# Changing a minibinder against a tail assembly chaperone

The target is a tail assembly chaperone, or possibly one domain of it: MSNKPWLKKKDERVINVMGAEITLKKISFGDSRNAIQQAFQVDPFTKKSTVDATLLGVLRALYQIKDWNLTDEEGNKLPITLDTFDNLLDEDFVSQIIKEVQEISDEVKAEEKK

The starting binder is: FSKEYFMSPLQQTLYDLLKKYPKEEAKKISKELTEDFEESLKKQPLISEDLKDEILLQFKNQIDAVLYYIFYINQ

The two are predicted to dock like this:
Amino acid sequence: MSNKPWLKKKDERVINVMGAEITLKKISFGDSRNAIQQAFQVDPFTKKSTVDATLLGVLRALYQIKDWNLTDEEGNKLPITLDTFDNLLDEDFVSQIIKEVQEISDEVKAEEKK
Amino acid sequence: FSKEYFMSPLQQTLYDLLKKYPKEEAKKISKELTEDFEESLKKQPLISEDLKDEILLQFKNQIDAVLYYIFYINQ
Repeated sequence: MSNKPWLKKKDERVINVMGAEITLKKISFGDSRNAIQQAFQVDPFTKKSTVDATLLGVLRALYQIKDWNLTDEEGNKLPITLDTFDNLLDEDFVSQIIKEVQEISDEVKAEEKK
Repeated sequence: FSKEYFMSPLQQTLYDLLKKYPKEEAKKISKELTEDFEESLKKQPLISEDLKDEILLQFKNQIDAVLYYIFYINQ
């Protein structure tokens, strides 16, 4: 296949998090920008600004998950949505997904710089 | 449609805040917002340093665009 560096690479990777299989895809520029924009917080009364790092991590993970084998207790596949992260998944499991997705992204960027 | 209708939610929030002030005050407030944001971002252990750089750049660009719109286009 020809290498076209101006196109988003179609790299898929399967990771294992606490026994679950998660298929990752490369985040698009637009999804990365949208995740960042959604996580911005500006309080107009105090003039304080911040980023909601947990929301940012969940959104970036969500935008990089193509598929997973997670099921509820009845065996039904859990939808890959923010609601699943917010209301159905264990906090430590969510934290581990966010951490591993970010570590993979950092490794890819480091390799591209070399 | 009004010019505010096409702004992003973040841009609309910044516009509503900064339009209340004269140019030099708005610039001072925007600098304070940016410094507070950078300090908050430095304290985030879950965000990589490369991602922090991108986030900060996006924030600065959005503030600058709003200030330019308020004070350069509407003068």

Every structure and outcome here is computed, so the verdicts reflect predicted interfaces and not measured affinities.

## The binder's helices and connecting loop

What happens when binder Ile47 to Val, in a loop, is combined with Glu54 to Ala, in helix 3? The reference, meaning the best design so far, is the starting binder. It has no reliable placement on the target, so neither residue has known partners.

Prediction: The pair is disfavored by the calculation and is dropped. The binder's position stays uncertain, and the effects of shortening a nonpolar side chain and removing a negative charge cannot be separated.

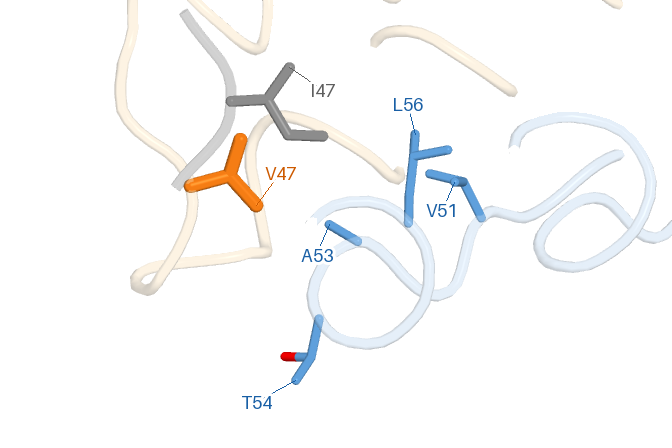
Binder Ile47 to Val near target Val51, Ala53, Thr54 and Leu56, with the old side chain in gray, the new one in orange and target residues in blue. Each close-up shows one of several predicted models, with close polar atoms joined by dashes; the text counts only contacts that most of the models share.

How does binder Ser40 to Thr fare? This helix 2 serine has no contacts that can be trusted.

Prediction: The calculation has no real preference, so serine stays. Threonine keeps the hydroxyl and adds a methyl group, a modest difference that leaves the docking unresolved.

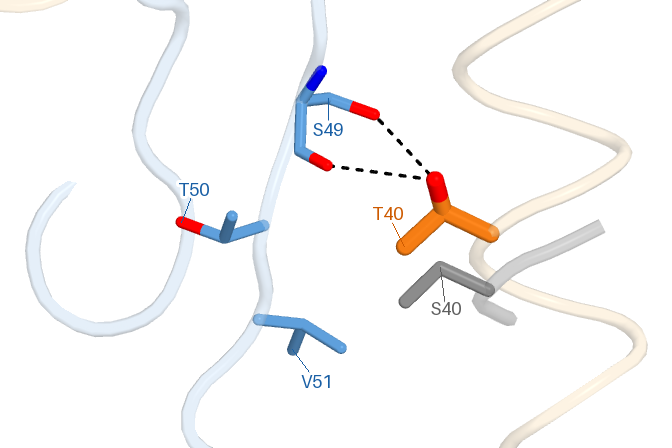
Binder Ser40 to Thr, with target Ser49, Thr50 and Val51.

What about binder Gln58 to Val, in helix 3? The glutamine's partners are likewise unknown.

Prediction: This candidate comes out about level with the reference and is not kept. Trading a polar amide for a short nonpolar group does not settle where the binder sits.

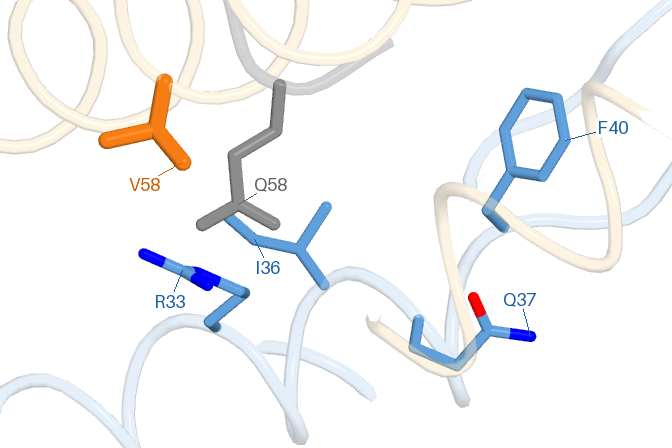
Binder Gln58 to Val, with target Arg33, Ile36, Gln37 and Phe40.

What does binder Leu51 to Arg do? The leucine lies in helix 3, with no dependable contact to the target.

Prediction: The calculation disfavors it, and leucine remains. A long, positively charged side chain may be a poor substitute for a hydrophobic one here, but without a credible complex that is only a guess.

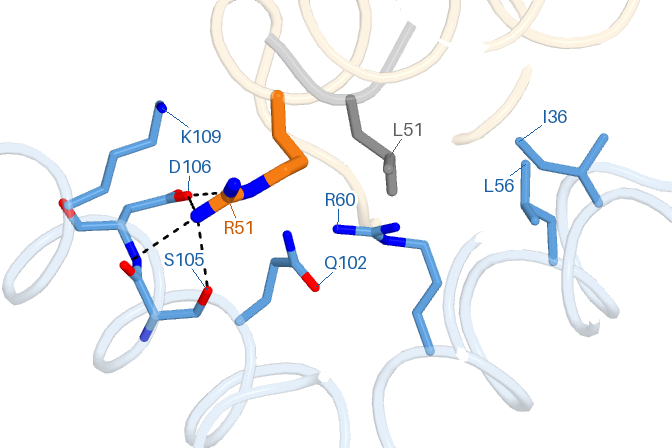
Binder Leu51 to Arg, with target Ile36, Leu56, Arg60, Gln102, Asp106 and Lys109.

How does binder Ser40 to Ile compare? Again, the helix 2 serine has no established partner.

Prediction: Isoleucine is disfavored and set aside, with the placement still uncertain. Since threonine is tolerated, the position may prefer a small or hydroxyl-bearing side chain.

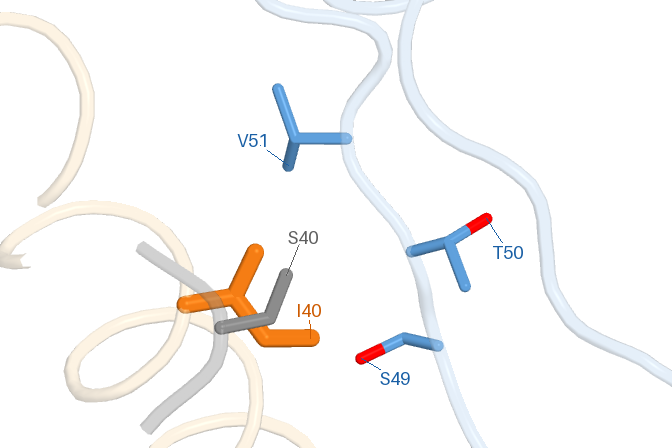
Binder Ser40 to Ile, with target Ser49, Thr50 and Val51.

What follows from binder Phe59 to Gln? What this helix 3 ring touches cannot be read from the reference.

Prediction: The candidate is neither favored nor disfavored, and phenylalanine stays. Neither the aromatic ring nor the neutral amide gives a well-defined complex.

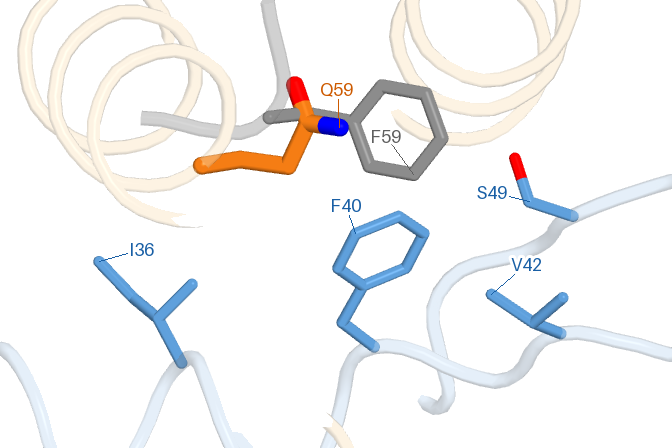
Binder Phe59 to Gln, with target Ile36, Phe40, Val42 and Ser49.

And binder Phe59 to Lys, replacing the same ring of unknown contacts?

Prediction: The calculation favors the reference, so lysine is dropped. The docking remains unclear. Because neutral glutamine costs little, the positive charge is a likelier culprit than the loss of the ring.

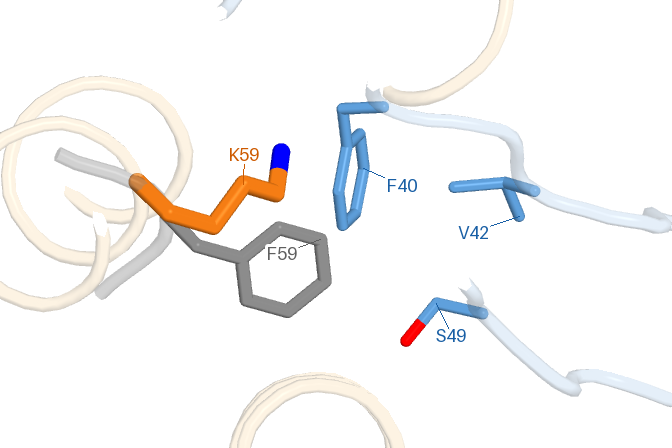
Binder Phe59 to Lys, with target Phe40, Val42 and Ser49.

What if binder Ile47 to Val is paired with Glu54 to Lys? Neither the loop isoleucine nor the helix 3 glutamate has an identifiable partner.

Prediction: This combination is disfavored, yields no reliable placement and is discarded. Like the earlier pair, it both shortens residue 47 and removes the acid at 54, so either change could be responsible.

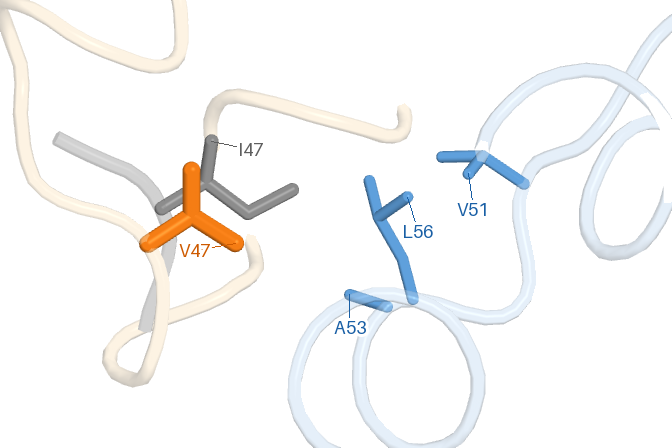
Binder Ile47 to Val, with target Val51, Ala53 and Leu56.

What comes of binder Leu10 to Pro, in helix 1? No contacts can be assigned to the leucine in this reference.

Prediction: The calculation is essentially indifferent, and leucine is retained. Proline often fits near the start of a helix, but with both designs poorly placed, the tie says little about the interface.

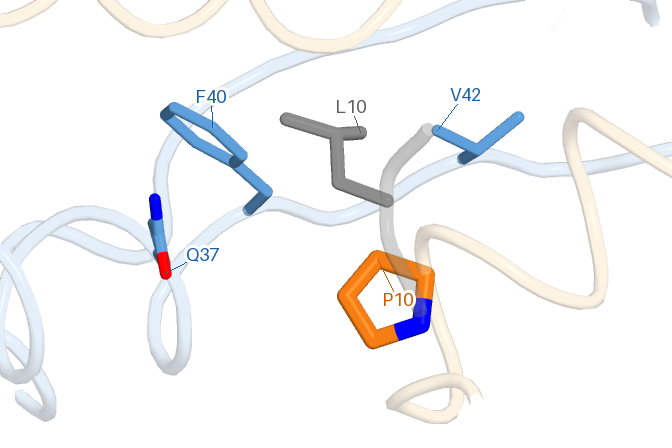
Binder Leu10 to Pro, with target Gln37, Phe40 and Val42.

How does binder Phe59 to Tyr fare? The helix 3 phenylalanine still has no defined neighbors on the target.

Prediction: Tyrosine is favored by the calculation, and this candidate becomes the reference. The binder now takes up a credible position, with Tyr59 against target Phe40 and Ser49. Given the results for phenylalanine, glutamine and lysine, the site seems to suit a ring with a polar tip, able to meet both an aromatic neighbor and a serine. No hydrogen bond from the tyrosine appears in this model, however.

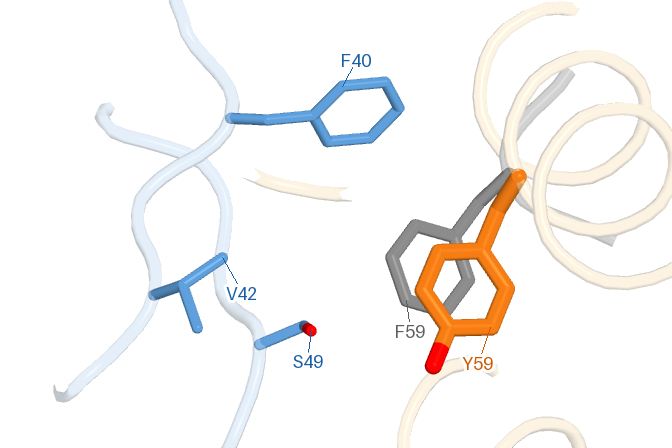
Binder Phe59 to Tyr, with target Phe40, Val42 and Ser49.

## Around target Phe40 and Val42

What does binder Phe37 to Met do? From helix 2, the ring lies against target Phe40, Ser49, Thr50 and Val51, all in strands.

Prediction: Methionine is disfavored, so the ring stays. Met37 touches the same residues and adds a backbone hydrogen bond to target Ser49. Elsewhere, binder Leu17 reaches target Pro44, and binder Ile29 and Leu33 reach target Lys47. But binder Leu10, Gln44 and Ile47 lose target Val42, Ala53 and Val51, respectively. A flat, rigid ring may seat the binder on these strands better than a flexible chain does.

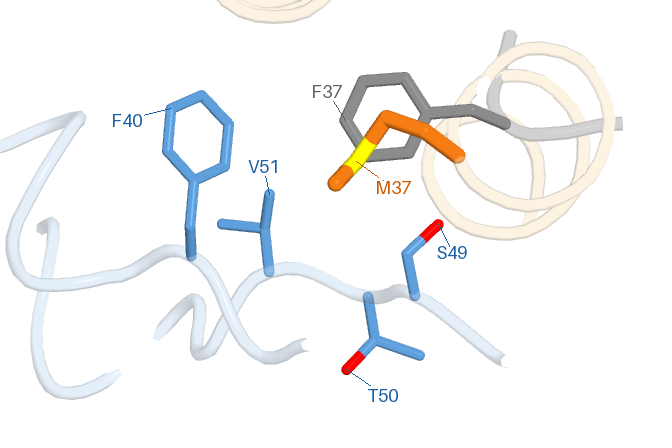
Binder Phe37 to Met, with target Phe40, Ser49, Thr50 and Val51.

What is the effect of binder Ile55 to Pro? This helix 3 isoleucine nestles against target Ile36 and Phe40.

Prediction: The calculation strongly disfavors the change, which is rejected. The binder no longer has a reliable placement. Proline probably gives up a close hydrophobic fit, and its lack of a backbone amide hydrogen may also disrupt the helix.

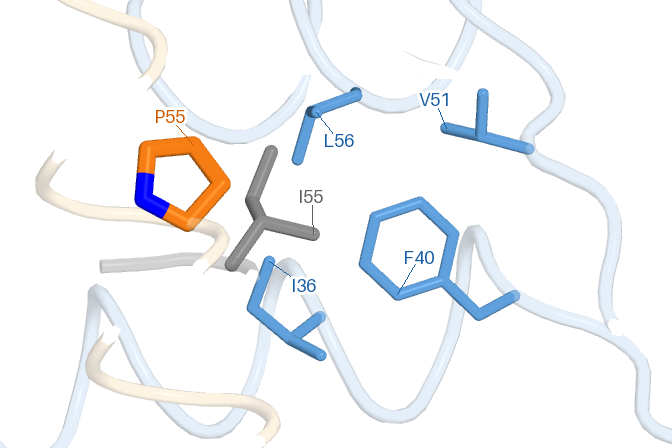
Binder Ile55 to Pro, with target Ile36, Phe40, Val51 and Leu56.

How does binder Thr13 to Gln compare? The threonine, in helix 1, rests on target Val42.

Prediction: Neither design is clearly favored, and the reference stands. Gln13 still touches target Val42. Binder Tyr59 gains a hydrogen bond to target Ser49, while binder Leu10 loses target Val42. These shifts may offset each other, and the longer polar side chain offers no evident advantage beside a valine.

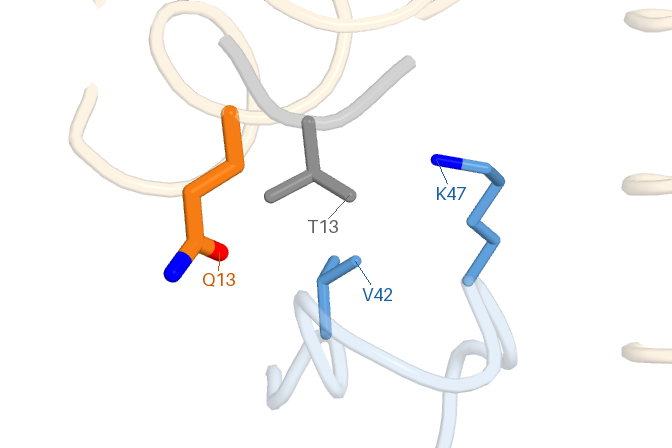
Binder Thr13 to Gln, with target Val42 and Lys47.

What does binder Leu10 to Pro do in the Tyr59 reference? Here the helix 1 leucine contacts target Phe40 and Val42.

Prediction: This time proline is disfavored by the calculation and again goes unused. Pro10 keeps only target Phe40. Binder Leu14 picks up target Val42 and binder Tyr59 hydrogen-bonds to target Ser49, but binder Ile47 loses target Leu56. Leucine's reach probably matters once there is a defined interface, which would explain why the same change was neutral before.

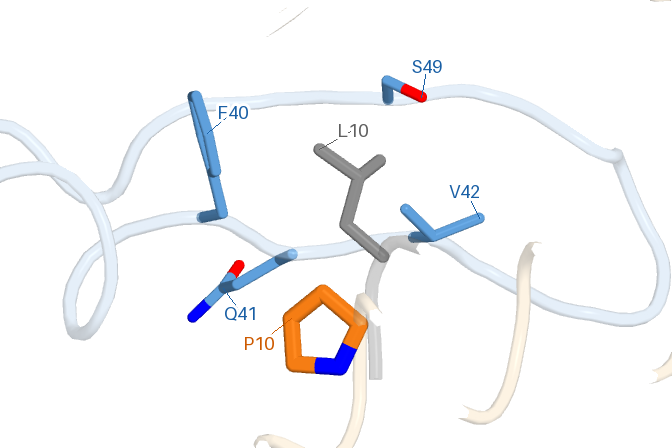
Binder Leu10 to Pro, with target Phe40, Gln41, Val42 and Ser49.

What about binder Ile55 to Leu, at the helix 3 position that meets target Ile36 and Phe40?

Prediction: Leucine is heavily disfavored, and isoleucine stays. The docking becomes uncertain again. Leucine is equally large, similarly hydrophobic and comfortable in helices, so its result, together with proline's, suggests that the site depends on isoleucine's shape, which branches close to the backbone.

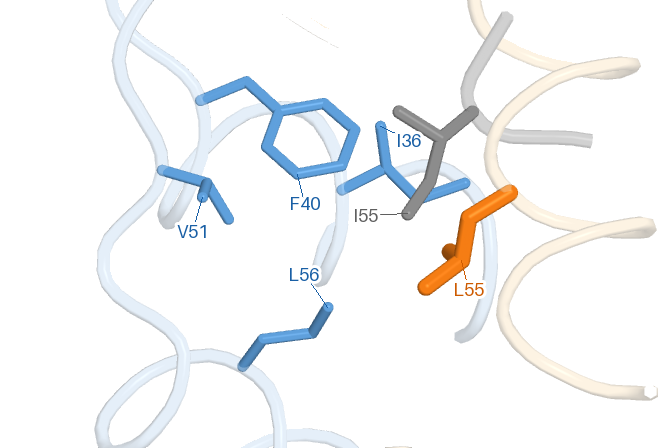
Binder Ile55 to Leu, with target Ile36, Phe40, Val51 and Leu56.

How does binder Leu10 to Lys fare? The leucine it replaces covers target Phe40 and Val42.

Prediction: The calculation favors the reference by a wide margin, so leucine is kept. With lysine, no trustworthy complex forms. A charge beside these nonpolar residues is probably more disruptive than proline, which at least preserves hydrophobic contact with target Phe40.

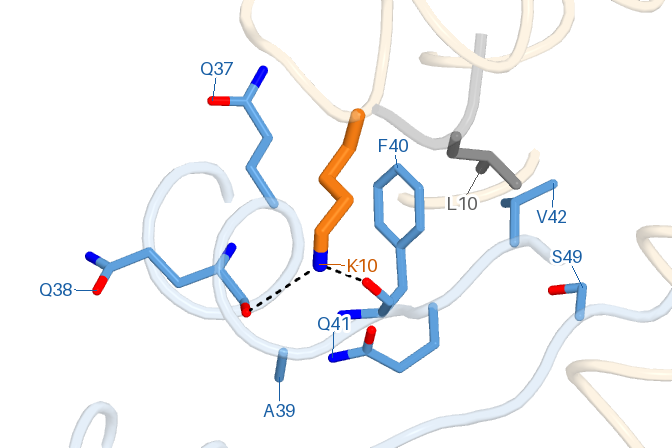
Binder Leu10 to Lys, with target Gln37, Phe40, Val42 and Ser49.

What follows from binder Thr13 to Ala, where the helix 1 threonine touches target Val42?

Prediction: Alanine is favored and is carried into the new reference. It keeps the contact with target Val42. Binder Asp36 now meets target Lys48, while binder Tyr59 slips off target Ser49. Threonine, glutamine and alanine all reach the valine, so that contact alone does not explain the gain. A small, nonpolar residue that readily forms helices may simply sit there more easily than either polar one.

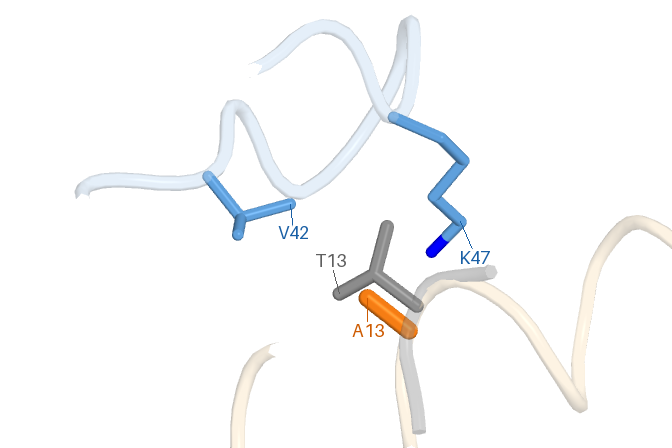
Binder Thr13 to Ala, with target Val42 and Lys47.

## Binder helix 3 and the target's helices

What does binder Gln58 to Ile do? In this reference, the glutamine lies along target Arg33 and Ile36.

Prediction: The calculation favors isoleucine, which joins Tyr59 and Ala13 in the reference. Ile58 keeps both neighbors and also reaches target Phe40, while binder Leu33 gains target Lys48. It plausibly extends the hydrophobic patch around binder Ile55. Valine's neutral result could reflect its shorter reach, but it was tried on a poorly placed binder, so the comparison is loose.

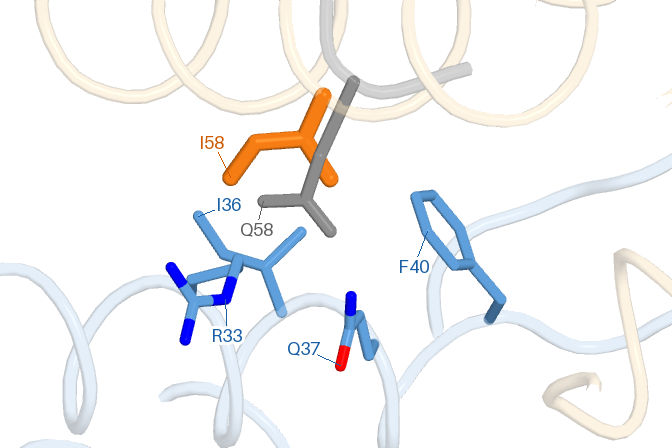
Binder Gln58 to Ile, with target Arg33, Ile36, Gln37 and Phe40.

What happens with binder Asp50 to Phe and Gln62 to Asn together? Both sit in helix 3, where the aspartate only grazes target Lys109 and the glutamine just brushes target Gln37 and Phe40.

Prediction: The pair is favored by the calculation and becomes the reference. Phe50 lies against target Asp106, Lys109, Ala110 and Lys113, and Asn62 hydrogen-bonds to target Gln37. Binder Ser48 now touches target Gln102 and hydrogen-bonds to target Asp106, and binder Tyr59 hydrogen-bonds to target Ser49. Binder Leu10 loses target Val42, binder Leu33 loses target Lys48, and binder Glu54 loses its hydrogen bond to target Ser32.

The ring may benefit from the alanine and the nonpolar stems of the lysines, and the shorter amide may line up better with its partner. Neither change is tested alone, so the credit cannot be divided.

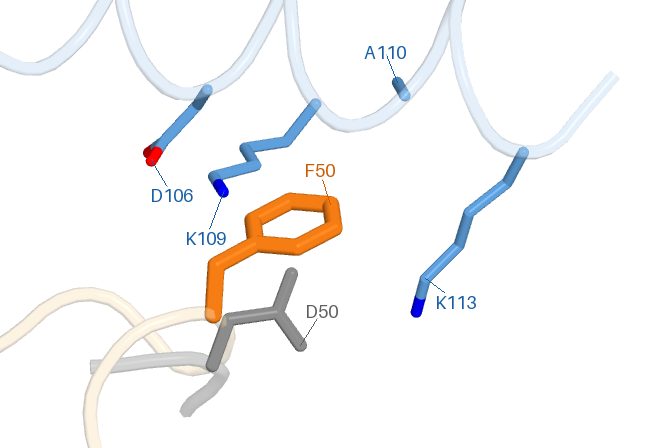
Binder Asp50 to Phe, with target Asp106, Lys109, Ala110 and Lys113.

## The whole interface

This candidate is the best overall, carrying Thr13 to Ala, Asp50 to Phe, Gln58 to Ile, Phe59 to Tyr and Gln62 to Asn. The calculation strongly favors it over the starting binder and models its interface with confidence.

Its sequence is: FSKEYFMSPLQQALYDLLKKYPKEEAKKISKELTEDFEESLKKQPLISEFLKDEILLIYKNNIDAVLYYIFYINQ

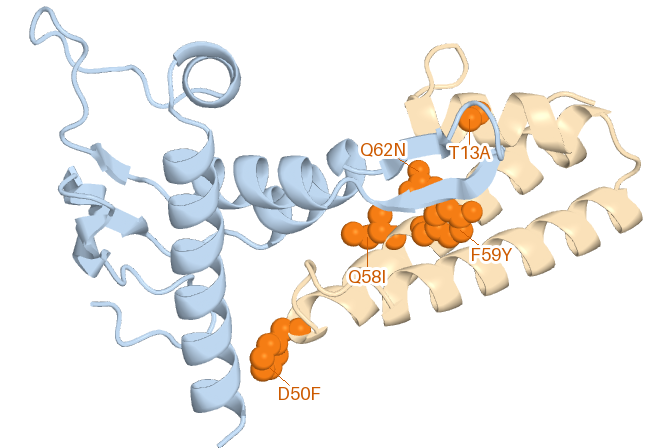
The final complex, with the target in pale blue, the binder in pale orange and side chains that differ from the start as orange spheres.

The predictions favor a binder that surrounds target Phe40 and neighboring Ile36 with well-fitted hydrophobic side chains. On the binder, that means isoleucine at 55 and 58, leucine at 10, phenylalanine at 37 and tyrosine at 59, whose hydroxyl can also reach target Ser49. Small Ala13 suits the spot beside target Val42.

Farther out, the calculation favors Phe50 against the target helix bearing Lys109 and Ala110, in combination with Asn62 facing target Gln37. The modeled interface also includes binder Ser48 bonded to target Asp106, binder Gln44 and Ile47 on target Ala53, binder Leu51 on target Arg60 and binder Glu54 on target Ile36, though their individual importance is less certain.

The predictions weigh most heavily against leucine or proline at binder position 55 and lysine at 10. They also disfavor proline at 10 once the binder is docked, and methionine at 37. Weaker evidence, from poorly placed designs, argues against positive charges at 51 and 59, isoleucine at 40, and Val47 paired with loss of Glu54. At the center of this interface, the predictions favor the right shape as well as hydrophobicity, and an extra hydrogen bond does not by itself make a better design.